The target was a NUDIX domain-containing protein from Streptomyces: MRAPGHPLTAALLLRDTAGRVLLLHPRDRTYWQLPGGLVEANESPRAAARREAREETGLDIEPGPLHVVEWVPARTAGRRGRLAFVFTAPTLTAGQIAGIRLQPEEIDAYQLVPPSRAHVLLHPRIAARLRRGPYYREAPFPERTHS

We started from this antibody Fv, numbered sequentially along each chain: VH: QVQLPESGPRLVKPSETLSLTCSVSGESISSGDSIWTWIRQHPGKGLEWIGNILYGVSPKYSPSLKTRLTISIDTSKNQFYLRLNSATAADTAVYYCARNGSIVYSGIIVPPGMDVWGQGTTVTVSS VL: DIVMTQSPLSLPVTPGEPASISCRSSQSLEDLENDDNLDWYLQKPGQSPQLLIYLASIRFSGVPDRFSGSGSGTYFTLKISRVEAEDVGVYYCMQSLLSSLTFGQGTKVEIK

Here is the predicted structure of the unmutated complex.
């Protein structure tokens, strides 16, 4: 009998020298995201973050220290909770930014945005991960809005 | 309290530009905290998304209208606009503006829906 | 584009009885954050639409608890546990997974 498995995601927090955050727009999607994606079988989250960034942007970036790992609970029966990893990275050079080549089947735009503006473009759950805080966090379910 | 009254001509001749204004009160468009949206409803039909705009970001347009459509902001008047070129009878509808809220309140993520709507304005495209 | 299909299109009800509306999407509305990107709106006669449910199951502020949303993936349900006269109008589901937002055709709820 095997232990239950949970999906993992991994992403890179890439910044330029002005502190702007690199965001990617998945083709046709409402929300922008960090470079990243699902961790594959027998792949570490660090390796997945590097692979996804290379696939999506053409940049081969060695991930730095962990920024956060967040438990995201399932909202409905029959779904699995997951862990979302975000790694830091060395500051992007102007040459690296000029060399960005998107994977057009999946990503149709990128933008370097000030951190104060990243929260509006990102999925709310992803935006919350960018805040400073403890390395391990648990994402709450969204609650009813109170006015 | 955020309010979004729509305004503009109720009659537009075919081939002319349909132009509407949404006046926002209770929140600044230039704060960049919300996405401002246009929706329409053809007579006796359901709702159709037209497009939206976030301050400082290029607008997004419905693929079916993209070639004729412009959405823009005037921060000094706290208004956003709909311009639909080359109007036809098929553009006859009630037009709504709406807010997609994204405000964090006491650590709670604001819902990703259209939480505030204008009252709507009817536009008829007819000779 | 994601096609949203509602059933039934017309729903006559008796006050005090339950009602159920379904919504089917042409592709999954699930994202990697474990959310289903589906909203429900109500347009009462002569009024603008109002948000009822977001993320498939979360009631918007001020919405009575007789309204509930459920479902995931491609199939979703809005239920009204006991219909009141004020609940008449047209109910729309809407997907927000893709930026080209799309609504269902609407379900007209009316008193028999």
């Amino acid at each position: 009998m095997r232990a239950p498995g949970h999906p993992l995601t991994a992403a890179l927090l890439l910044r330029d020298t002005a502190g702007r955050v690199l965001l990617l727009h998945p083709r046709d999607r409402t929300y922008w995201q960090l470079p990243g994606g699902l961790v594959e079988a027998n792949e570490s989250p660090r390796a997945a973050a590097r692979r996804e960034a290379r696939e999506e942007t053409g940049l081969d970036i060695e991930p730095g220290p962990l920024h956060v790992v967040e438990w995201v609970p399932a909202r409905t029966a029959g779904r699995r909770g997951r862990l979302a990893f975000v790694f830091t990275a060395p500051t992007l050079t102007a040459g690296q930014i000029a060399g960005i080549r998107l994977q057009p089947e999946e990503i149709d735009a990128y933008q370097l945005v000030p951190p104060s503006r990243a929260h509006v473009l990102l999925h709310p759950r992803i935006a919350a991960r960018l805040r400073r805080g403890p390395y391990y966090r648990e994402a709450p379910f969204p609650e009813r809005t109170h006015s | 309290q955020v309010q979004l009254p729509e305004s503009g001509p109720r009659l537009v001749k075919p081939s002319e530009t349909l132009s509407l204004t949404c006046s926002v009160s209770g929140e600044s468009i230039s704060s960049g905290d919300s996405i401002w949206t246009w929706i329409r409803q053809h007579p006796g039909k359901g709702l159709e998304w037209i497009g939206n705009i976030l301050y400082g970001v290029s607008p997004k347009y419905s693929p079916s209208l993209k070639t004729r459509l412009t959405i823009s902001i005037d921060t000094s008047k706290n208004q956003f606009y709909l311009r639909l070129n080359s109007a036809t009878a098929a553009d006859t509808a009630v037009y709504y503006c709406a807010r997609n809220g994204s405000i964090v309140y006491s650590g709670i993520i604001v819902p990703p829906g259209m939480d505030v709507w204008g009252q709507g304005t009817t536009v008829t495209v007819s000779s | 584009d994601i096609v949203m299909t509602q059933s039934p299109l017309s729903l006559p009800v008796t006050p005090g009885e339950p009602a159920s509306i379904s919504c089917r999407s042409s592709q999954s509305l699930e994202d990697l954050e474990n959310d289903d990107n589906l909203d429900w709106y109500l347009q009462k006669p002569g009024q603008s639409p109002q948000l009822l449910i977001y993320l498939a199951s979360i009631r918007f502020s001020g919405v009575p608890d007789r309204f509930s949303g459920s479902g995931s993936g491609t199939y979703f349900t809005l239920k009204i546990s006991r219909v009141e006269a004020e609940d008449v109008g047209v109910y729309y589901c809407m997907q927000s997974l893709l930026s080209s937002l799309t609504f269902g055709q609407g379900t007209k709820v009316e008193i028999k």

Every structure and outcome here came from computational prediction, and none was measured.

## Mutant 1

Once heavy Leu54→Val, heavy Val57→Ala and light Ser57→His were in the sequence, predicted affinity was lower. Both heavy residues, in CDR-H2, had rested against target Leu121, and their smaller replacements no longer did. Light His57 reached target Glu143, but apparently that could not repay the lost hydrophobic contact.

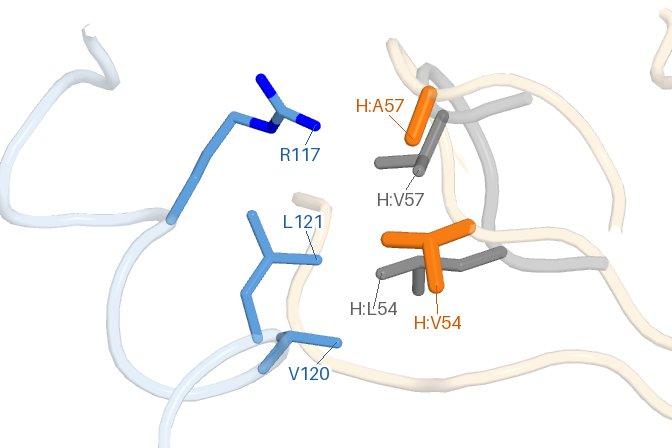
Heavy Leu54→Val and Val57→Ala, with old side chains gray, new ones orange, and target Arg117, Val120 and Leu121 blue. Dashes in these pictures mark polar contacts in a single prediction; a bond that most other predictions lack is treated as absent in the text.

## Mutant 2

Carrying heavy Tyr105→Leu, light Asp35→Leu and light Leu97→Pro, the binder was predicted to bind far worse than the starting design. It could not be placed reliably. Light Asp35 had formed salt bridges with target Arg75 and Arg125, which leucine cannot do, and proline may have disturbed light Leu97's backbone pairing with target Thr30.

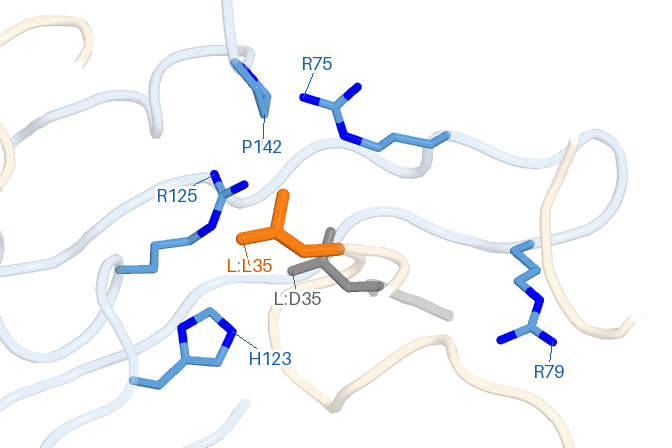
Light Asp35→Leu, with target Arg75, His123 and Arg125.

## Mutant 3

Consider light Glu33→Leu and Asn34→Gly, which greatly worsened modelled binding and left the pose uncertain. In CDR-L1, Glu33 had bridged target Arg82 and Arg129, while Asn34 had hydrogen-bonded to the target backbone. Removing an acid from among arginines was probably costly.

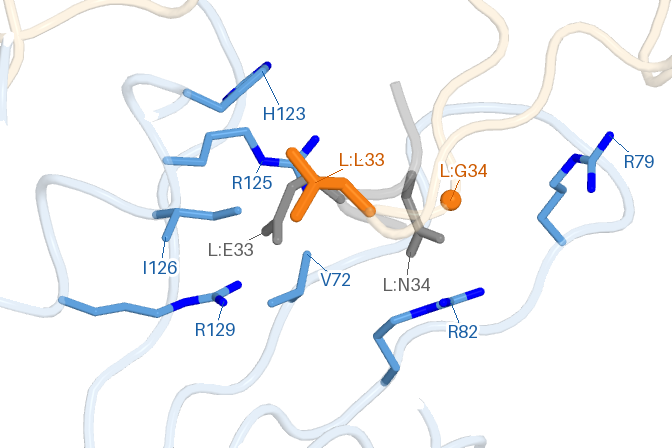
Light Glu33→Leu and Asn34→Gly, with target Arg82, Arg125 and Arg129.

## Mutant 4

For heavy Gly32→Thr and Pro112→Tyr, the prediction was a much looser binder, with no dependable pose. Heavy Gly32 had only grazed target Val120, and heavy Pro112 had no steady partner, so the contacts did not explain this one.

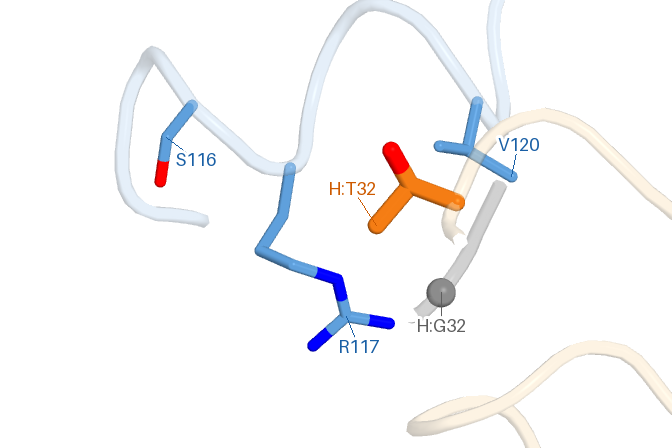
Heavy Gly32→Thr laid onto the earlier pose, with target Ser116, Arg117 and Val120.

## Mutant 5

Introducing heavy Leu54→Ile and light Glu33→Met gave us a steep decline in computed binding. No trustworthy complex emerged. Methionine offered roughly glutamate's reach without its charge, suggesting that the target's arginines needed more than bulk, though the heavy swap may also have hurt.

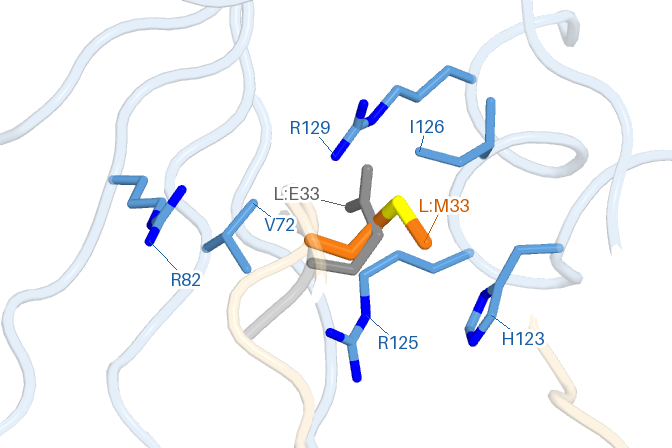
Light Glu33→Met, with target Arg82, Ile126 and Arg129.

## Mutant 6

Two swaps were made: heavy Pro112→Phe and light Leu97→Tyr. The predicted outcome was an improvement, and this became the current lead. In CDR-L3, Tyr97 kept leucine's packing against target Arg29 and backbone pairing with target Thr30, while adding hydrogen bonds to that arginine.

Heavy Phe112 found no steady partner, but elsewhere in CDR-H3, Tyr105 settled against target Pro124 and Arg125. Either swap could have supplied the gain.

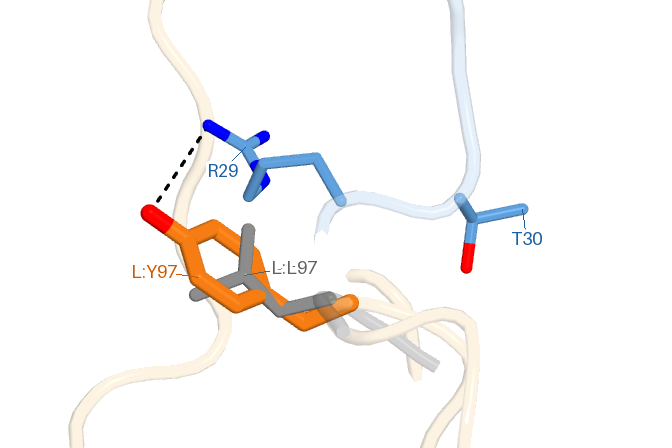
Light Leu97→Tyr, with target Arg29 and Thr30.

## Mutant 7

Once light Asp31→Val and Leu55→Glu were in place, expected affinity fell far below the current lead's. Light Val31 lost aspartate's hydrogen bond to target His123, and light Glu33 stopped packing there. Light Glu55 bonded to that histidine and formed salt bridges with target Arg75 and Arg125, yet a new acid seemingly could not replace the CDR-L1 arrangement.

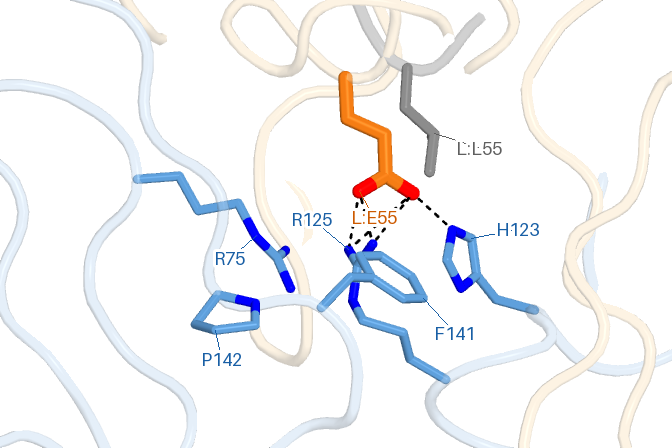
Light Leu55→Glu, with target Arg75, His123 and Arg125.

## Mutant 8

Carrying heavy Leu54→Trp, heavy Tyr55→Leu and light Leu98→Phe, the binder was predicted to bind much worse. Heavy Trp54 reached target Tyr31, but heavy position 55 lost its backbone hydrogen bond to target Arg117, as did light position 98 to target Thr30. Heavy Tyr105 also let go, so the added bulk may have unsettled the fit.

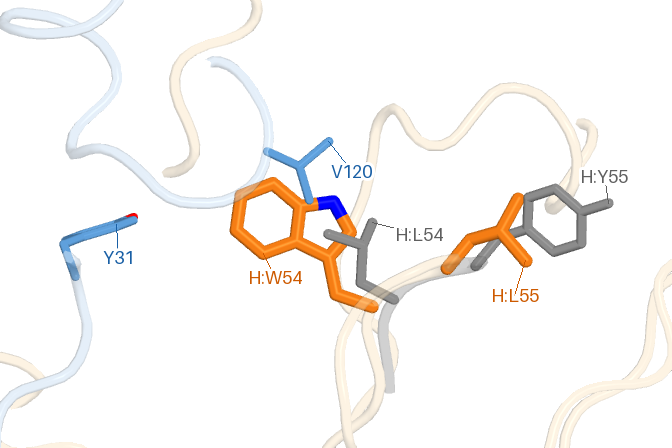
Heavy Leu54→Trp and Tyr55→Leu, with target Tyr31 and Val120 and the old binder laid onto the new pose.

## Mutant 9

Consider light Glu33→Asn, Phe60→Glu and Leu98→Thr, which sharply weakened predicted binding and left the docking unresolved. Asparagine, shorter and neutral, could not have kept light Glu33's salt bridge with target Arg129. Polarity alone was probably insufficient, although the other swaps clouded that reading.

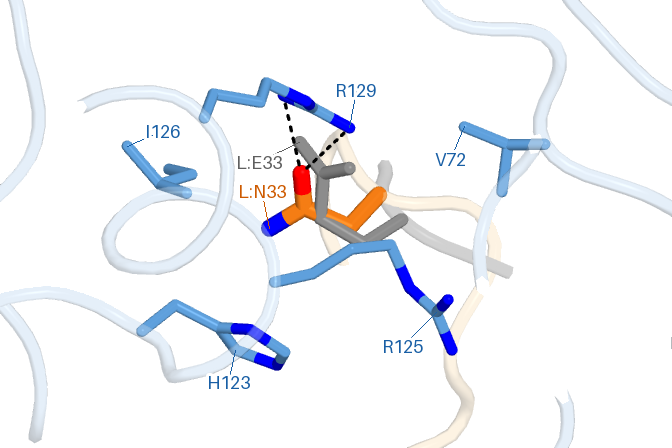
Light Glu33→Asn, with target His123, Arg125 and Arg129.

## Mutant 10

For heavy Tyr55→Phe, heavy Phe112→Pro and light Asp31→Ser, the prediction was a looser binder than the current lead. Heavy Phe55 kept the backbone bond to target Arg117, but light Ser31 lost the hydrogen bond to target His123, and heavy Tyr105 disengaged. Either loss could have mattered.

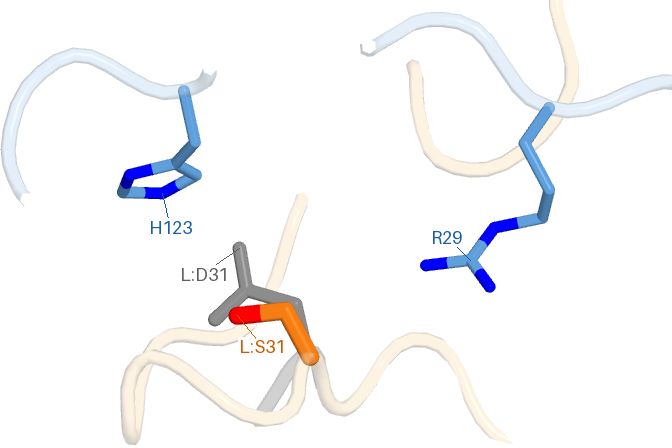
Light Asp31→Ser, with target Arg29 and His123.

## Mutant 11

Introducing heavy Asp33→Met and Tyr55→Trp brought a decline in modelled binding. Local contacts explained little: heavy position 33 still only brushed the target, and heavy Trp55 kept the backbone bond to target Arg117. The cost may have been indirect, since heavy Tyr105 again left target Pro124 and Arg125.

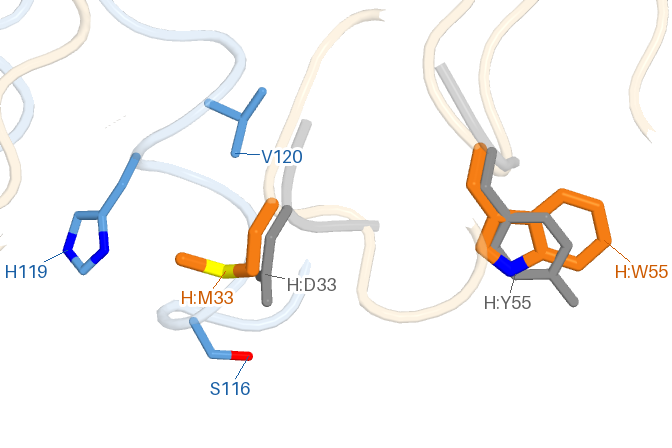
Heavy Asp33→Met and Tyr55→Trp, with target Ser116, His119 and Val120.

## Mutant 12

The swaps were heavy Gly56→Lys, heavy Ile108→Tyr and light Asn34→Ala. The computed outcome was a large decline, without a reliable pose. Heavy Ile108 had nestled against target Ala127, Ala128 and Arg131, where tyrosine may have been too large. Alanine also removed light Asn34's amide, which had bonded to target Arg82 and the backbone of Pro73 and Arg80.

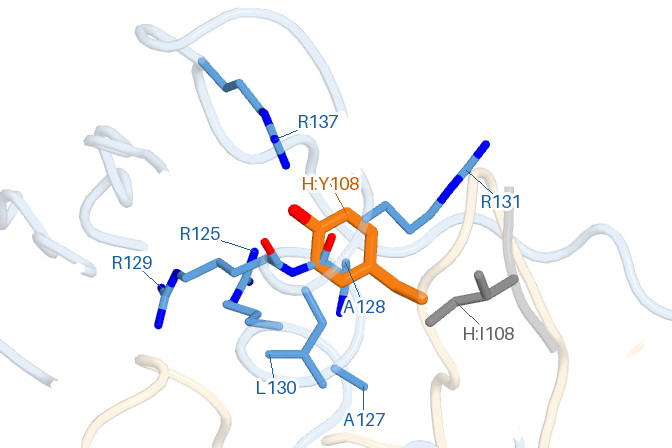
Heavy Ile108→Tyr laid onto the earlier pose, with target Ala127, Ala128 and Arg131.

## Mutant 13

Once heavy Asp33→Gln, heavy Ser106→Val and light Tyr97→Arg were in, predicted affinity was far lower. Light Arg97 traded hydrogen bonds with target Arg29 for probable repulsion between like charges. Heavy position 106 lost its backbone bond to target Arg131, and heavy Tyr105 came away. New bonds from heavy Gln33 to target Ser116 and His119 apparently fell short of compensating.

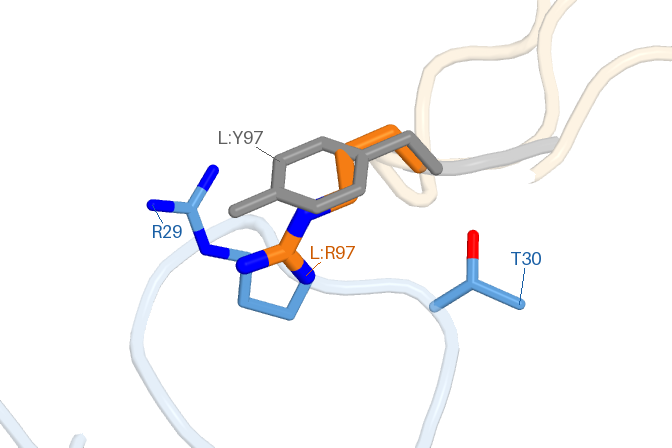
Light Tyr97→Arg, with target Arg29 and Thr30.

## Mutant 14

Carrying heavy Ser106→Arg, heavy Gly113→Lys and light Ser99→Thr, the binder was predicted to bind better, and it became the current lead. Light Thr99 kept serine's bonds to target Asp28 and exchanged one to target Thr30 for one to the Arg29 backbone.

The new basic residues only skimmed the target. Meanwhile, heavy Ser31 and Asp33 took over target Arg117 from heavy Tyr55, with Asp33 forming a salt bridge. These gains perhaps outweighed heavy Tyr105's partial release.

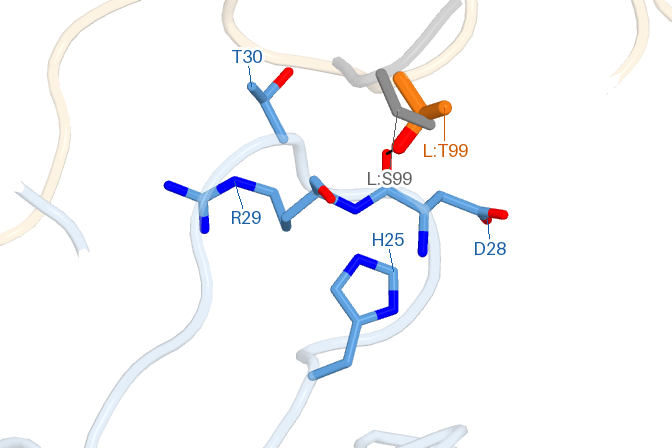
Light Ser99→Thr, with target Asp28, Arg29 and Thr30.

## Mutant 15

Consider heavy Asp33→Asn, heavy Leu54→Gln and light Tyr97→Leu, which improved predicted binding and were kept. The pose shifted. Where heavy Leu54 had hardly reached target Leu121, glutamine lay against target Trp32 and hydrogen-bonded to it. Heavy Asn33 replaced the salt bridge to target Arg117 with a hydrogen bond and leaned on target Val120.

Light Leu97 gave up tyrosine's grip on target Arg29 and Thr30, but heavy Ile35 and Val57 gained packing. The benefit plausibly came from this reseating as a whole.

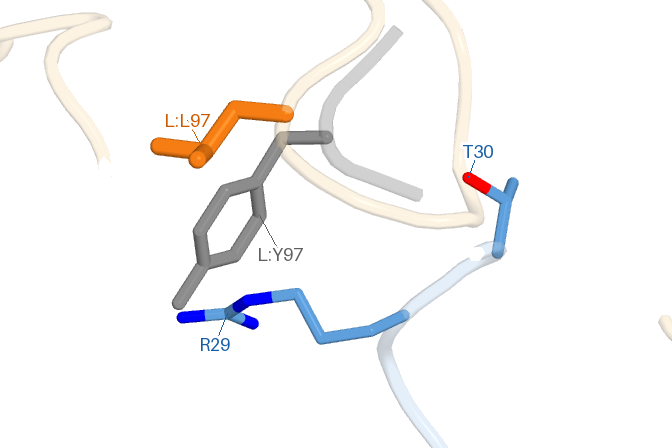
Light Tyr97→Leu, with target Arg29 and Thr30.

## What the predictions favored

Mutant 15 was the best overall, predicted to bind far better than the start. It carried heavy Asp33→Asn, Leu54→Gln, Ser106→Arg, Pro112→Phe and Gly113→Lys, plus light Ser99→Thr: VH: QVQLPESGPRLVKPSETLSLTCSVSGESISSGNSIWTWIRQHPGKGLEWIGNIQYGVSPKYSPSLKTRLTISIDTSKNQFYLRLNSATAADTAVYYCARNGSIVYRGIIVPFKMDVWGQGTTVTVSS VL: DIVMTQSPLSLPVTPGEPASISCRSSQSLEDLENDDNLDWYLQKPGQSPQLLIYLASIRFSGVPDRFSGSGSGTYFTLKISRVEAEDVGVYYCMQSLLTSLTFGQGTKVEIK

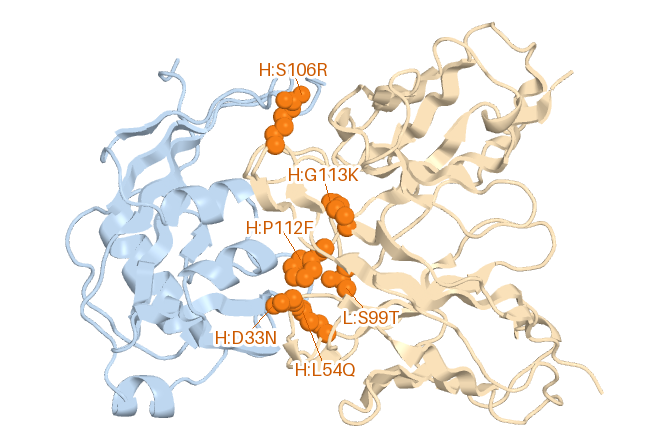
The final complex, with the target pale blue, the binder pale orange and side chains that differ from the start as orange spheres.

So what did this target want? No swap was tried alone, so these lessons were inferences. The predictions favored an acidic CDR-L1 facing the target's arginines: light Glu33 against Arg82, Arg125 and Arg129, light Glu30 against Arg79, and light Asp36 against Arg75. Light Asn34 and Asp35 added hydrogen bonds, and a small hydroxyl side chain at light 99 held the backbone of target Asp28 and Arg29.

On the heavy chain, they favored hydrophobic Val57, Ile108, Ile109, Pro111 and Phe112 over the target patch around Tyr31, Trp32, Val120, Leu121 and Pro124. Amides at heavy 33 and 54 suited target Arg117 and Trp32, respectively.

They argued against neutralizing light Asp31, Glu33 or Asp35, trimming light Asn34 or heavy Val57, enlarging heavy Ile108, and putting proline or a positive charge at light 97.